# Side-chain recognition between a nanobody and a FeoA-like protein

The target is a ferrous iron transporter FeoA-like domain-containing protein from unclassified Acidobacteriota, possibly a single domain of it. Its site combines a helix bearing acidic, polar and nonpolar side chains with neighbouring strands. The binder is a 120-residue nanobody.

Target sequence: MEPQPDENRQGSEAGIRLVQLGRGDRGRMAAAELERDECQLLHALGLTDRCLLKVCKQGDPCIVQVRATRIGISQRLAERILVVPAESE

Starting binder: QVQLQESGGGLVQAGGSLRLSCAASGRISSNPFFAWFRQTPGKEREFVAAISSSGGLTLYADSVKGRLTISRGNAKNTVSLQMNVLKPDDTAVYYCAAIEFVRGRIHEYWGQGTQVTVSS

The predicted pose of the binder on its target:
């Protein structure tokens, strides 16, 4: 039995890291461990505020689809983005 | 009023390089974000690249990753797009955008565009 993963499940409060999603998984933006101006850039591109992301491919870069656009996210960035896993549709 | 001016477009052979530049002037805030978009006739304008105010974060469309590099210039309110290993599919009008938040509202300013043509 693993010690309960409240610390390892930081995702239960702020989501899990984007790098932890599998191909085809979806997640809604929850938070980003980034500087304010970096978060503002994501917001200006629509990548905030429960935005639905679909992982098309993991790796470096992680390819995510946001609406009709595919964006490459570096692994460093994907490690700092928190998402709440979303139901499959 | 804010004005954006793109420069550096032109005709280039496939495999070649171009460097686009954009300068914003007028009453823009001290720290705008910059982005590049492109458009071919009959298609929707597509995202190419964006850079944060500090330059610490860049994002790229999957279609251009590894070939195009956005960076902030040394001059105030300037940005450039280094374009390498160009392909005919990169032919488009490239638009610079400056984006700022004022009290939580997004304000977008657009240039008139610069043509990039990549021949085989």
């Amino acid at each position: 039995m693993e010690p309960q993963p409240d610390e390892n499940r930081q995702g239960s409060e702020a989501g899990i890291r984007l790098v932890q999603l599998g191909r085809g998984d979806r997640g809604r933006m929850a938070a980003a461990e980034l500087e304010r101006d970096e978060c503002q850039l994501l917001h200006a591109l629509g990548l905030t505020d429960r935005c639905l992301l679909k992982v098309c491919k993991q790796g470096d870069p992680c390819i995510v689809q946001v609406r009709a656009t595919r964006i490459g996210i570096s692994q460093r960035l994907a490690e700092r983005i928190l998402v709440v896993p979303a139901e499959s549709e | 009023q804010v004005q954006l001016q793109e420069s550096g477009g032109g005709l280039v052979q496939a495999g070649g390089s171009l460097r686009l530049s954009c300068a914003a002037s007028g009453r823009i805030s001290s720290n705008p974000f910059f982005a590049w978009f492109r458009q071919t006739p009959g298609k929707e304008r597509e995202f190419v690249a964006a850079i944060s105010s500090s330059g610490g974060l860049t994002l790229y469309a999957d279609s251009v990753k590894g070939r195009l590099t956005i960076s902030r210039g040394n001059a105030k309110n300037t940005v450039s797009l280094q374009m390498n290993v160009l392909k005919p599919d990169d032919t488009a009008v490239y638009y610079c955008a400056a984006i700022e938040f004022v009290r939580g509202r997004i304000h977008e300013y657009w240039g008139q565009g610069t043509q990039v043509t990549v021949s085989s």

Numbering is sequential along each chain, not by an antibody scheme. All structures and outcomes here are computational predictions, with no assay behind them.

At the start, binder F33, A50, S52 and L57 surround target L41, while S52 and S54 hydrogen-bond to target D37. Binder F101 lies against target Q40 and H43, and framework residues Y60 and D62 pair with the target backbone at G72 and R70. Each trial changes the best binder so far, called the parent.

## 1. L57E

L57E is predicted to weaken binding sharply. The parent's CDR2 leucine rests against target E38, L41 and L77, whereas the variant cannot be placed reliably. A carboxylate probably suits neither the two leucines nor the like charge of E38.

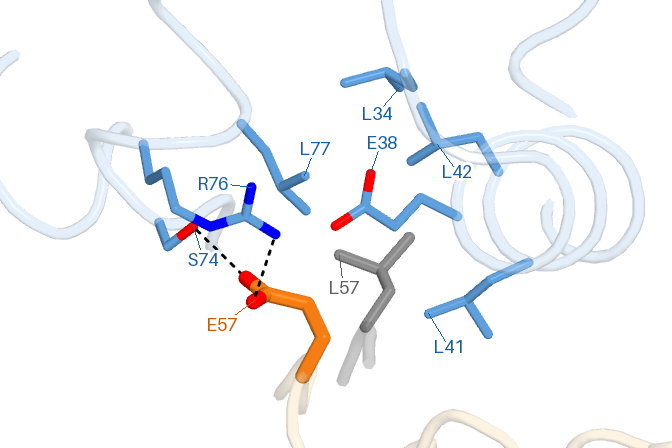
L57E beside target E38, L41 and L77, with the old side chain gray, the new one orange and target residues blue. These views use one predicted model apiece and draw its polar contacts as dashes; a bond that most other predictions lack is treated as absent in the text.

## 2. F33Y and S52H

With F33Y and S52H, the binder is expected to bind far more weakly than the parent. F33 in CDR1 covers target Q40, L41 and A44, and S52 hydrogen-bonds to target D37. No dependable complex emerges; either larger side chain could crowd the helix.

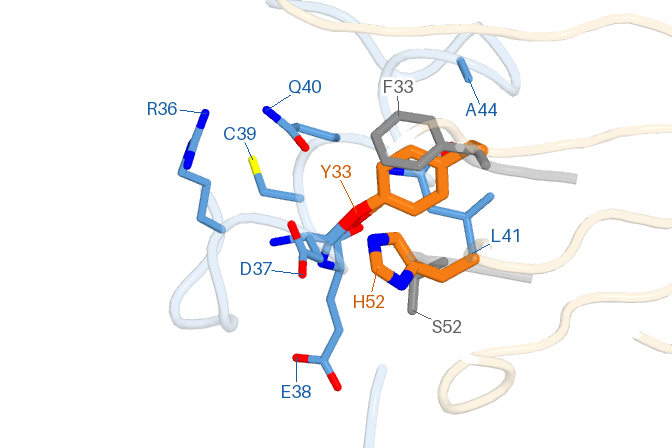
F33Y and S52H with target D37, Q40, L41 and A44.

## 3. I99Y

Introducing I99Y greatly raises predicted affinity. The CDR3 isoleucine only grazes target A44, but tyrosine settles against it, and binder I106 joins the contact. The broad ring plausibly fills space that so small a target residue leaves open. This variant becomes the parent.

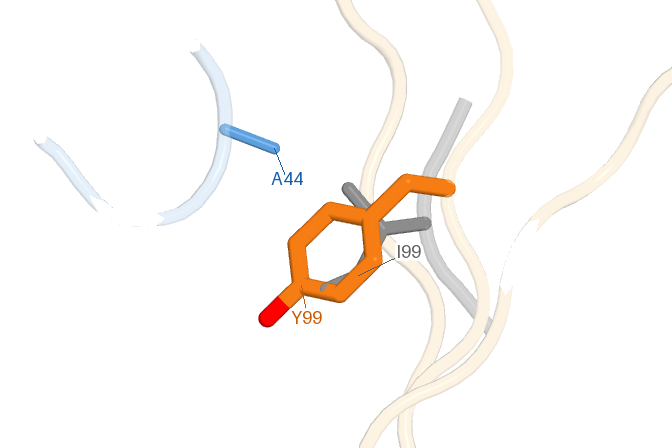
I99Y beside target A44.

## 4. F33Y, S54A and L57K

Together, F33Y, S54A and L57K weaken modelled binding severely. The binder adopts another pose, with residue 33 leaving the helix for target A14, G15, V84 and P85. A54 cannot keep serine's hydrogen bonds to target D37, and K57 holds none of leucine's contacts. Their separate effects are unresolved.

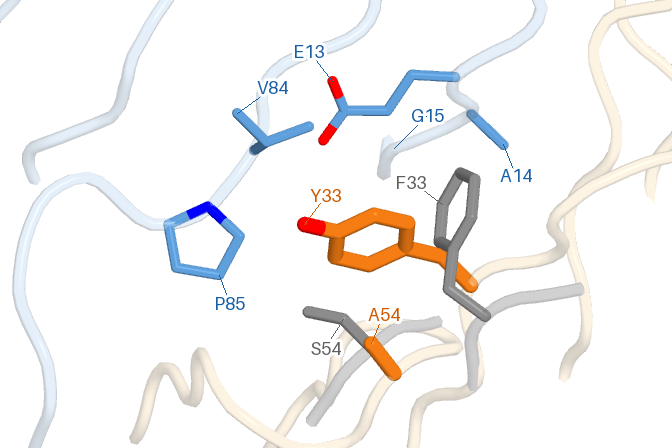
F33Y and S54A with target A14, G15, V84 and P85.

## 5. Y99I and F101N

Carrying Y99I and F101N, the binder is predicted to bind more weakly than the parent. Residue 99 loses target A44, and residue 101 keeps Q40 but loses H43. As the pose shifts, binder S53 and S54 gain hydrogen bonds to target D37 and E38, apparently too little to repay the lost packing.

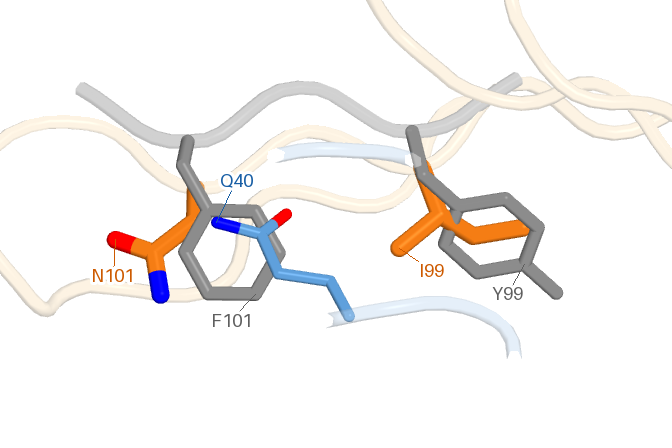
F101N and Y99I with target Q40.

## 6. F33W

Introducing F33W greatly lowers computed affinity. Phenylalanine fits against target Q40, L41 and A44, but tryptophan yields no trustworthy pose. Its double ring is probably too bulky here.

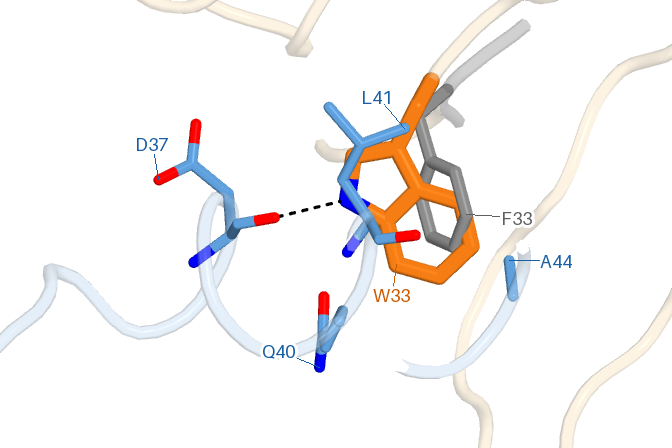
F33W near target D37, Q40, L41 and A44.

## 7. F33L

F33L weakens predicted binding. Leucine retains target L41 and A44 but not Q40, and binder A50 and S52 also lose contacts, despite gains at L59 and I106. Nonpolar character alone seems insufficient at position 33; reaching Q40 may matter.

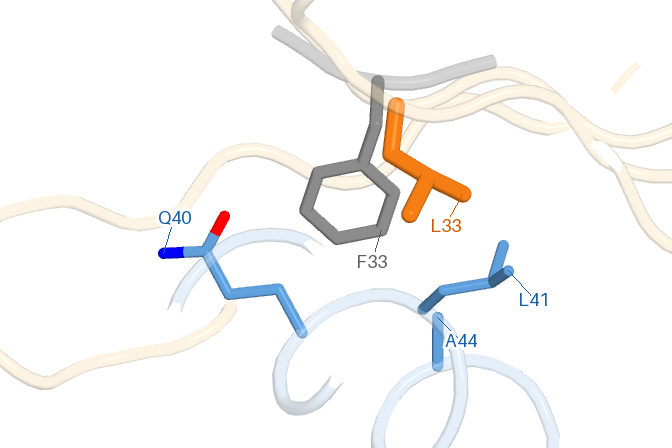
F33L beside target Q40, L41 and A44.

## 8. L59Y, Y99I and F101Y

The variant with L59Y, Y99I and F101Y is expected to bind far more weakly than the parent. These positions ordinarily meet target I71, A44 and the Q40/H43 pair, respectively, but their new placement is uncertain. Y99I undoes a favourable change, so the new tyrosines cannot be judged separately.

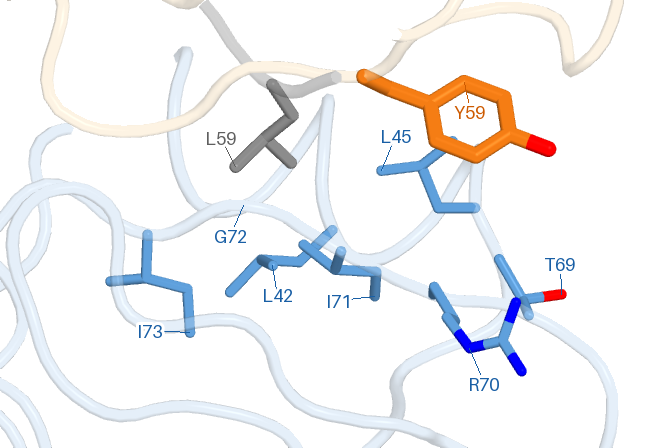
L59Y near target L45, I71 and I73.

## 9. I51F, S52F and G56L

Introducing I51F, S52F and G56L cuts predicted affinity steeply. In the parent, I51 and G56 merely brush target L41 and E38, while S52 hydrogen-bonds to D37. The variant has no reliable pose, perhaps because it adds bulk throughout CDR2 while removing a hydroxyl.

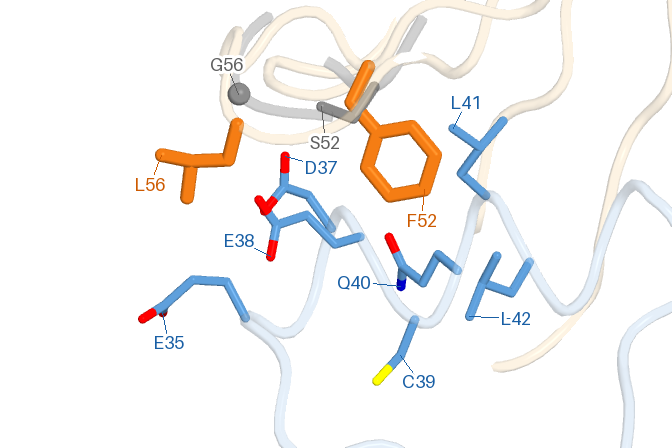
S52F and G56L near target D37, E38 and L41.

## 10. L57F, L59I and Y99F

L57F, L59I and Y99F together weaken modelled binding sharply. The parent's leucines meet target E38, L41, L77 and I71, and Y99 meets A44; the variant settles into no convincing complex. All three changes retain hydrophobic surface, suggesting that shape or the missing hydroxyl matters.

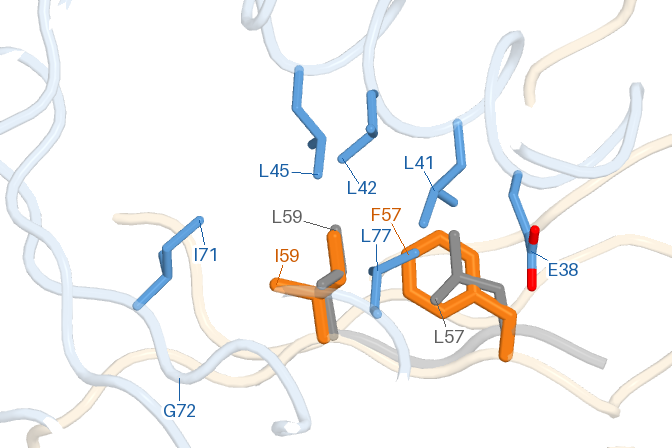
L57F and L59I near target E38, L41, I71 and L77.

## 11. Y99F

With Y99F alone, the binder is predicted to bind more weakly than the parent. Either ring lies against target A44. The hydroxyl therefore appears useful, though the contacts do not show why.

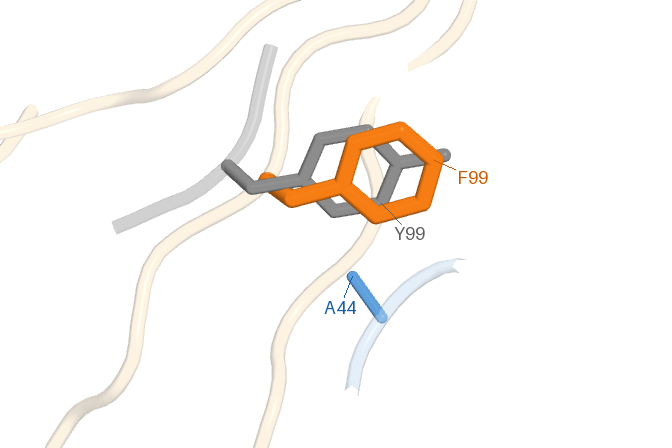
Y99F beside target A44.

## 12. S53F, L57M and F101L

Introducing S53F, L57M and F101L greatly lowers expected affinity, leaving no dependable pose. The changes put a ring where serine skims target D37, a flexible chain against L41 and L77, and a smaller group at Q40 and H43. Any could contribute.

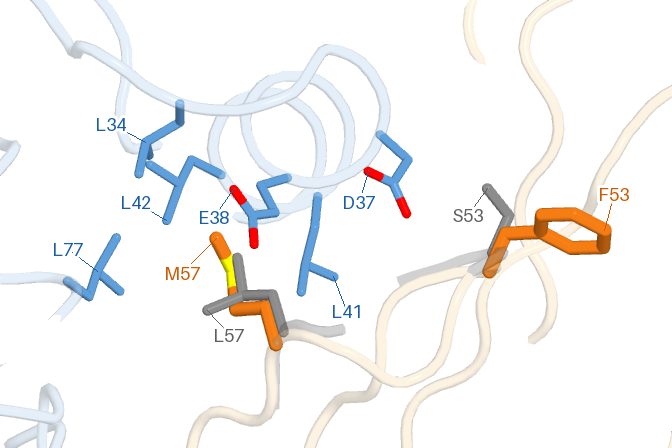
L57M and S53F near target D37, E38, L41 and L77.

## 13. Y99I and E108R

Y99I with E108R weakens predicted binding severely. R108 hydrogen-bonds to the backbone of target A44, where glutamate had no lasting contact. However, I99 scarcely reaches A44 and binder I106 loses it. This reverses the packing gained in trial 3, making Y99I the likelier cause.

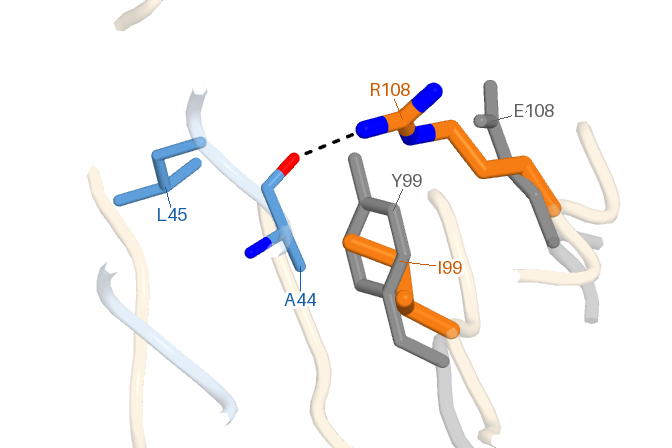
Y99I and E108R with target A44 and L45.

## 14. A50W

The A50W binder is modelled to bind far more weakly than the parent. Alanine already touches target L41, so there is probably no room for tryptophan, which gives no credible complex.

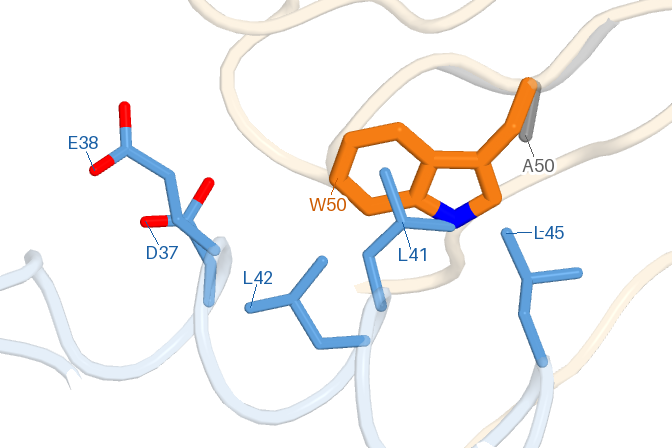
A50W near target L41, L42 and L45.

## 15. F101K

Introducing F101K lowers predicted affinity sharply. Lysine keeps target Q40, loses H43 and approaches the positively charged R36, a likely source of repulsion. Binder S52 also loses its hydrogen bond to target D37, and framework F47 parts from target T69 and I71.

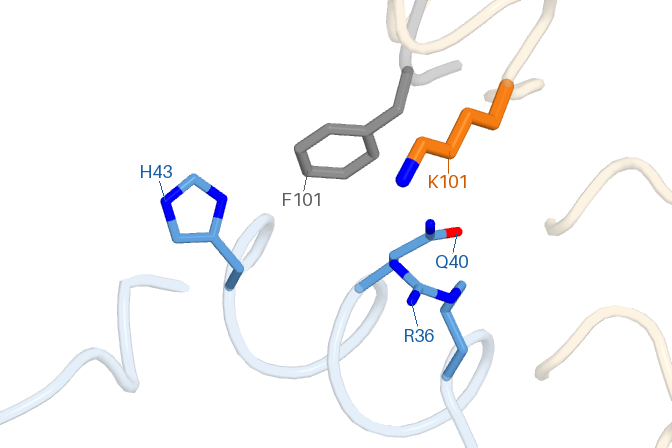
F101K with target R36, Q40 and H43.

## 16. F33M, S54R and G56K

F33M, S54R and G56K together improve predicted binding. R54 forms salt bridges with target E35 and D37 while keeping the backbone hydrogen bond to D37. K56 also pairs with E35, where glycine only skimmed E38. M33 retains target Q40 and L41 but releases A44. Charge complementarity is a plausible explanation, though no change is isolated. All three pass into the new parent.

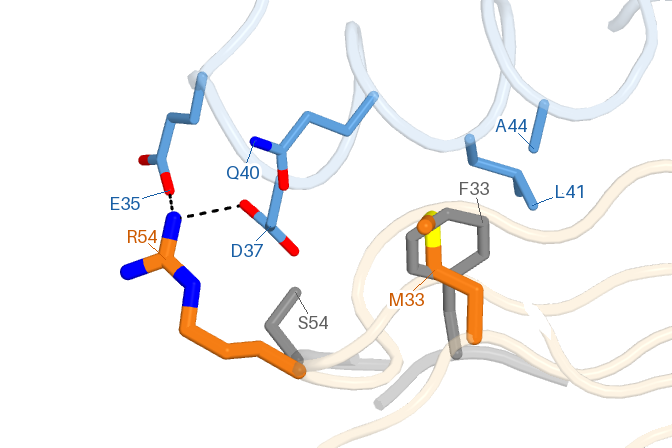
F33M and S54R with target E35, D37, Q40, L41 and A44.

## 17. M33H and E108R

With M33H and E108R, the binder is expected to bind more strongly than the parent. Histidine keeps methionine's contacts, reaches target D37 and hydrogen-bonds to Q40, although binder R54 loses its salt bridge to D37. Residue 108 has no persistent target contact before or after, so histidine is the likelier, but unproven, contributor. Both changes are carried forward.

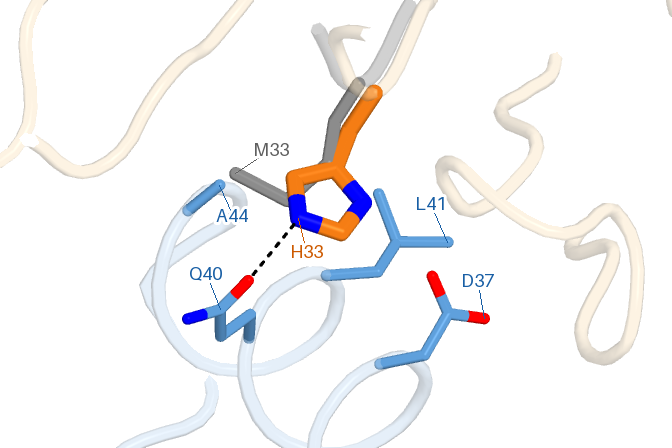
M33H beside target D37, Q40, L41 and A44.

## 18. L59N

Introducing L59N greatly lowers computed affinity. Leucine lies against target I71, whereas the asparagine variant cannot be positioned with confidence. A polar amide is probably a poor partner for this nonpolar strand residue.

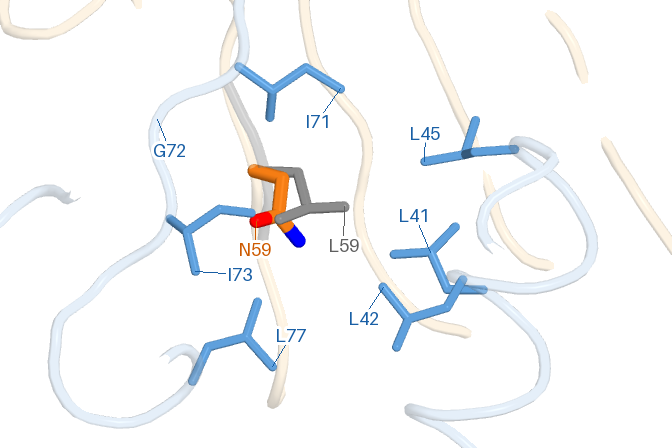
L59N near target L45, I71 and I73.

## The resulting binder

The best design is that of trial 17, with F33H, S54R, G56K, I99Y and E108R relative to the start. It is predicted to bind far better than the starting binder, with a confidently modelled interface.

Final binder: QVQLQESGGGLVQAGGSLRLSCAASGRISSNPHFAWFRQTPGKEREFVAAISSRGKLTLYADSVKGRLTISRGNAKNTVSLQMNVLKPDDTAVYYCAAYEFVRGRIHRYWGQGTQVTVSS

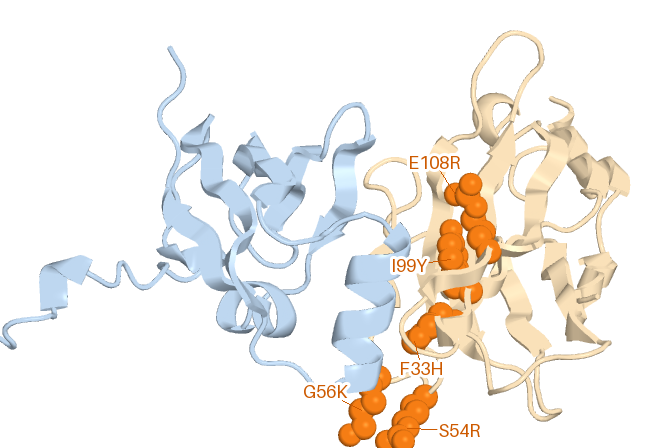
The final complex, with the target pale blue, the binder pale orange and side chains differing from the start as orange spheres.

## What the target asks of a binder

The predictions favor a snug nonpolar centre: a small residue at binder position 50 against target L41 and L45, leucine at 57 against L41, L42 and L77, and leucine at 59 against I71. Framework F47, Y60 and D62 hold the strands throughout the best design's contact with them, the latter two through backbone hydrogen bonds.

Along the helix, they favor tyrosine at binder 99 over target A44, phenylalanine at 101 against Q40 and H43, and a medium-sized residue at 33 that reaches Q40, as histidine does. At the acidic end, the best design offers serines at 52 and 53 to target D37 and positive side chains at 54 and 56, with K56 pairing with E35.

The predictions argue against tryptophan at binder 33 or 50, glutamate at 57 and asparagine at 59. Positive charge needs careful placement: it appears welcome near target E35, but not at binder 101, beside target R36.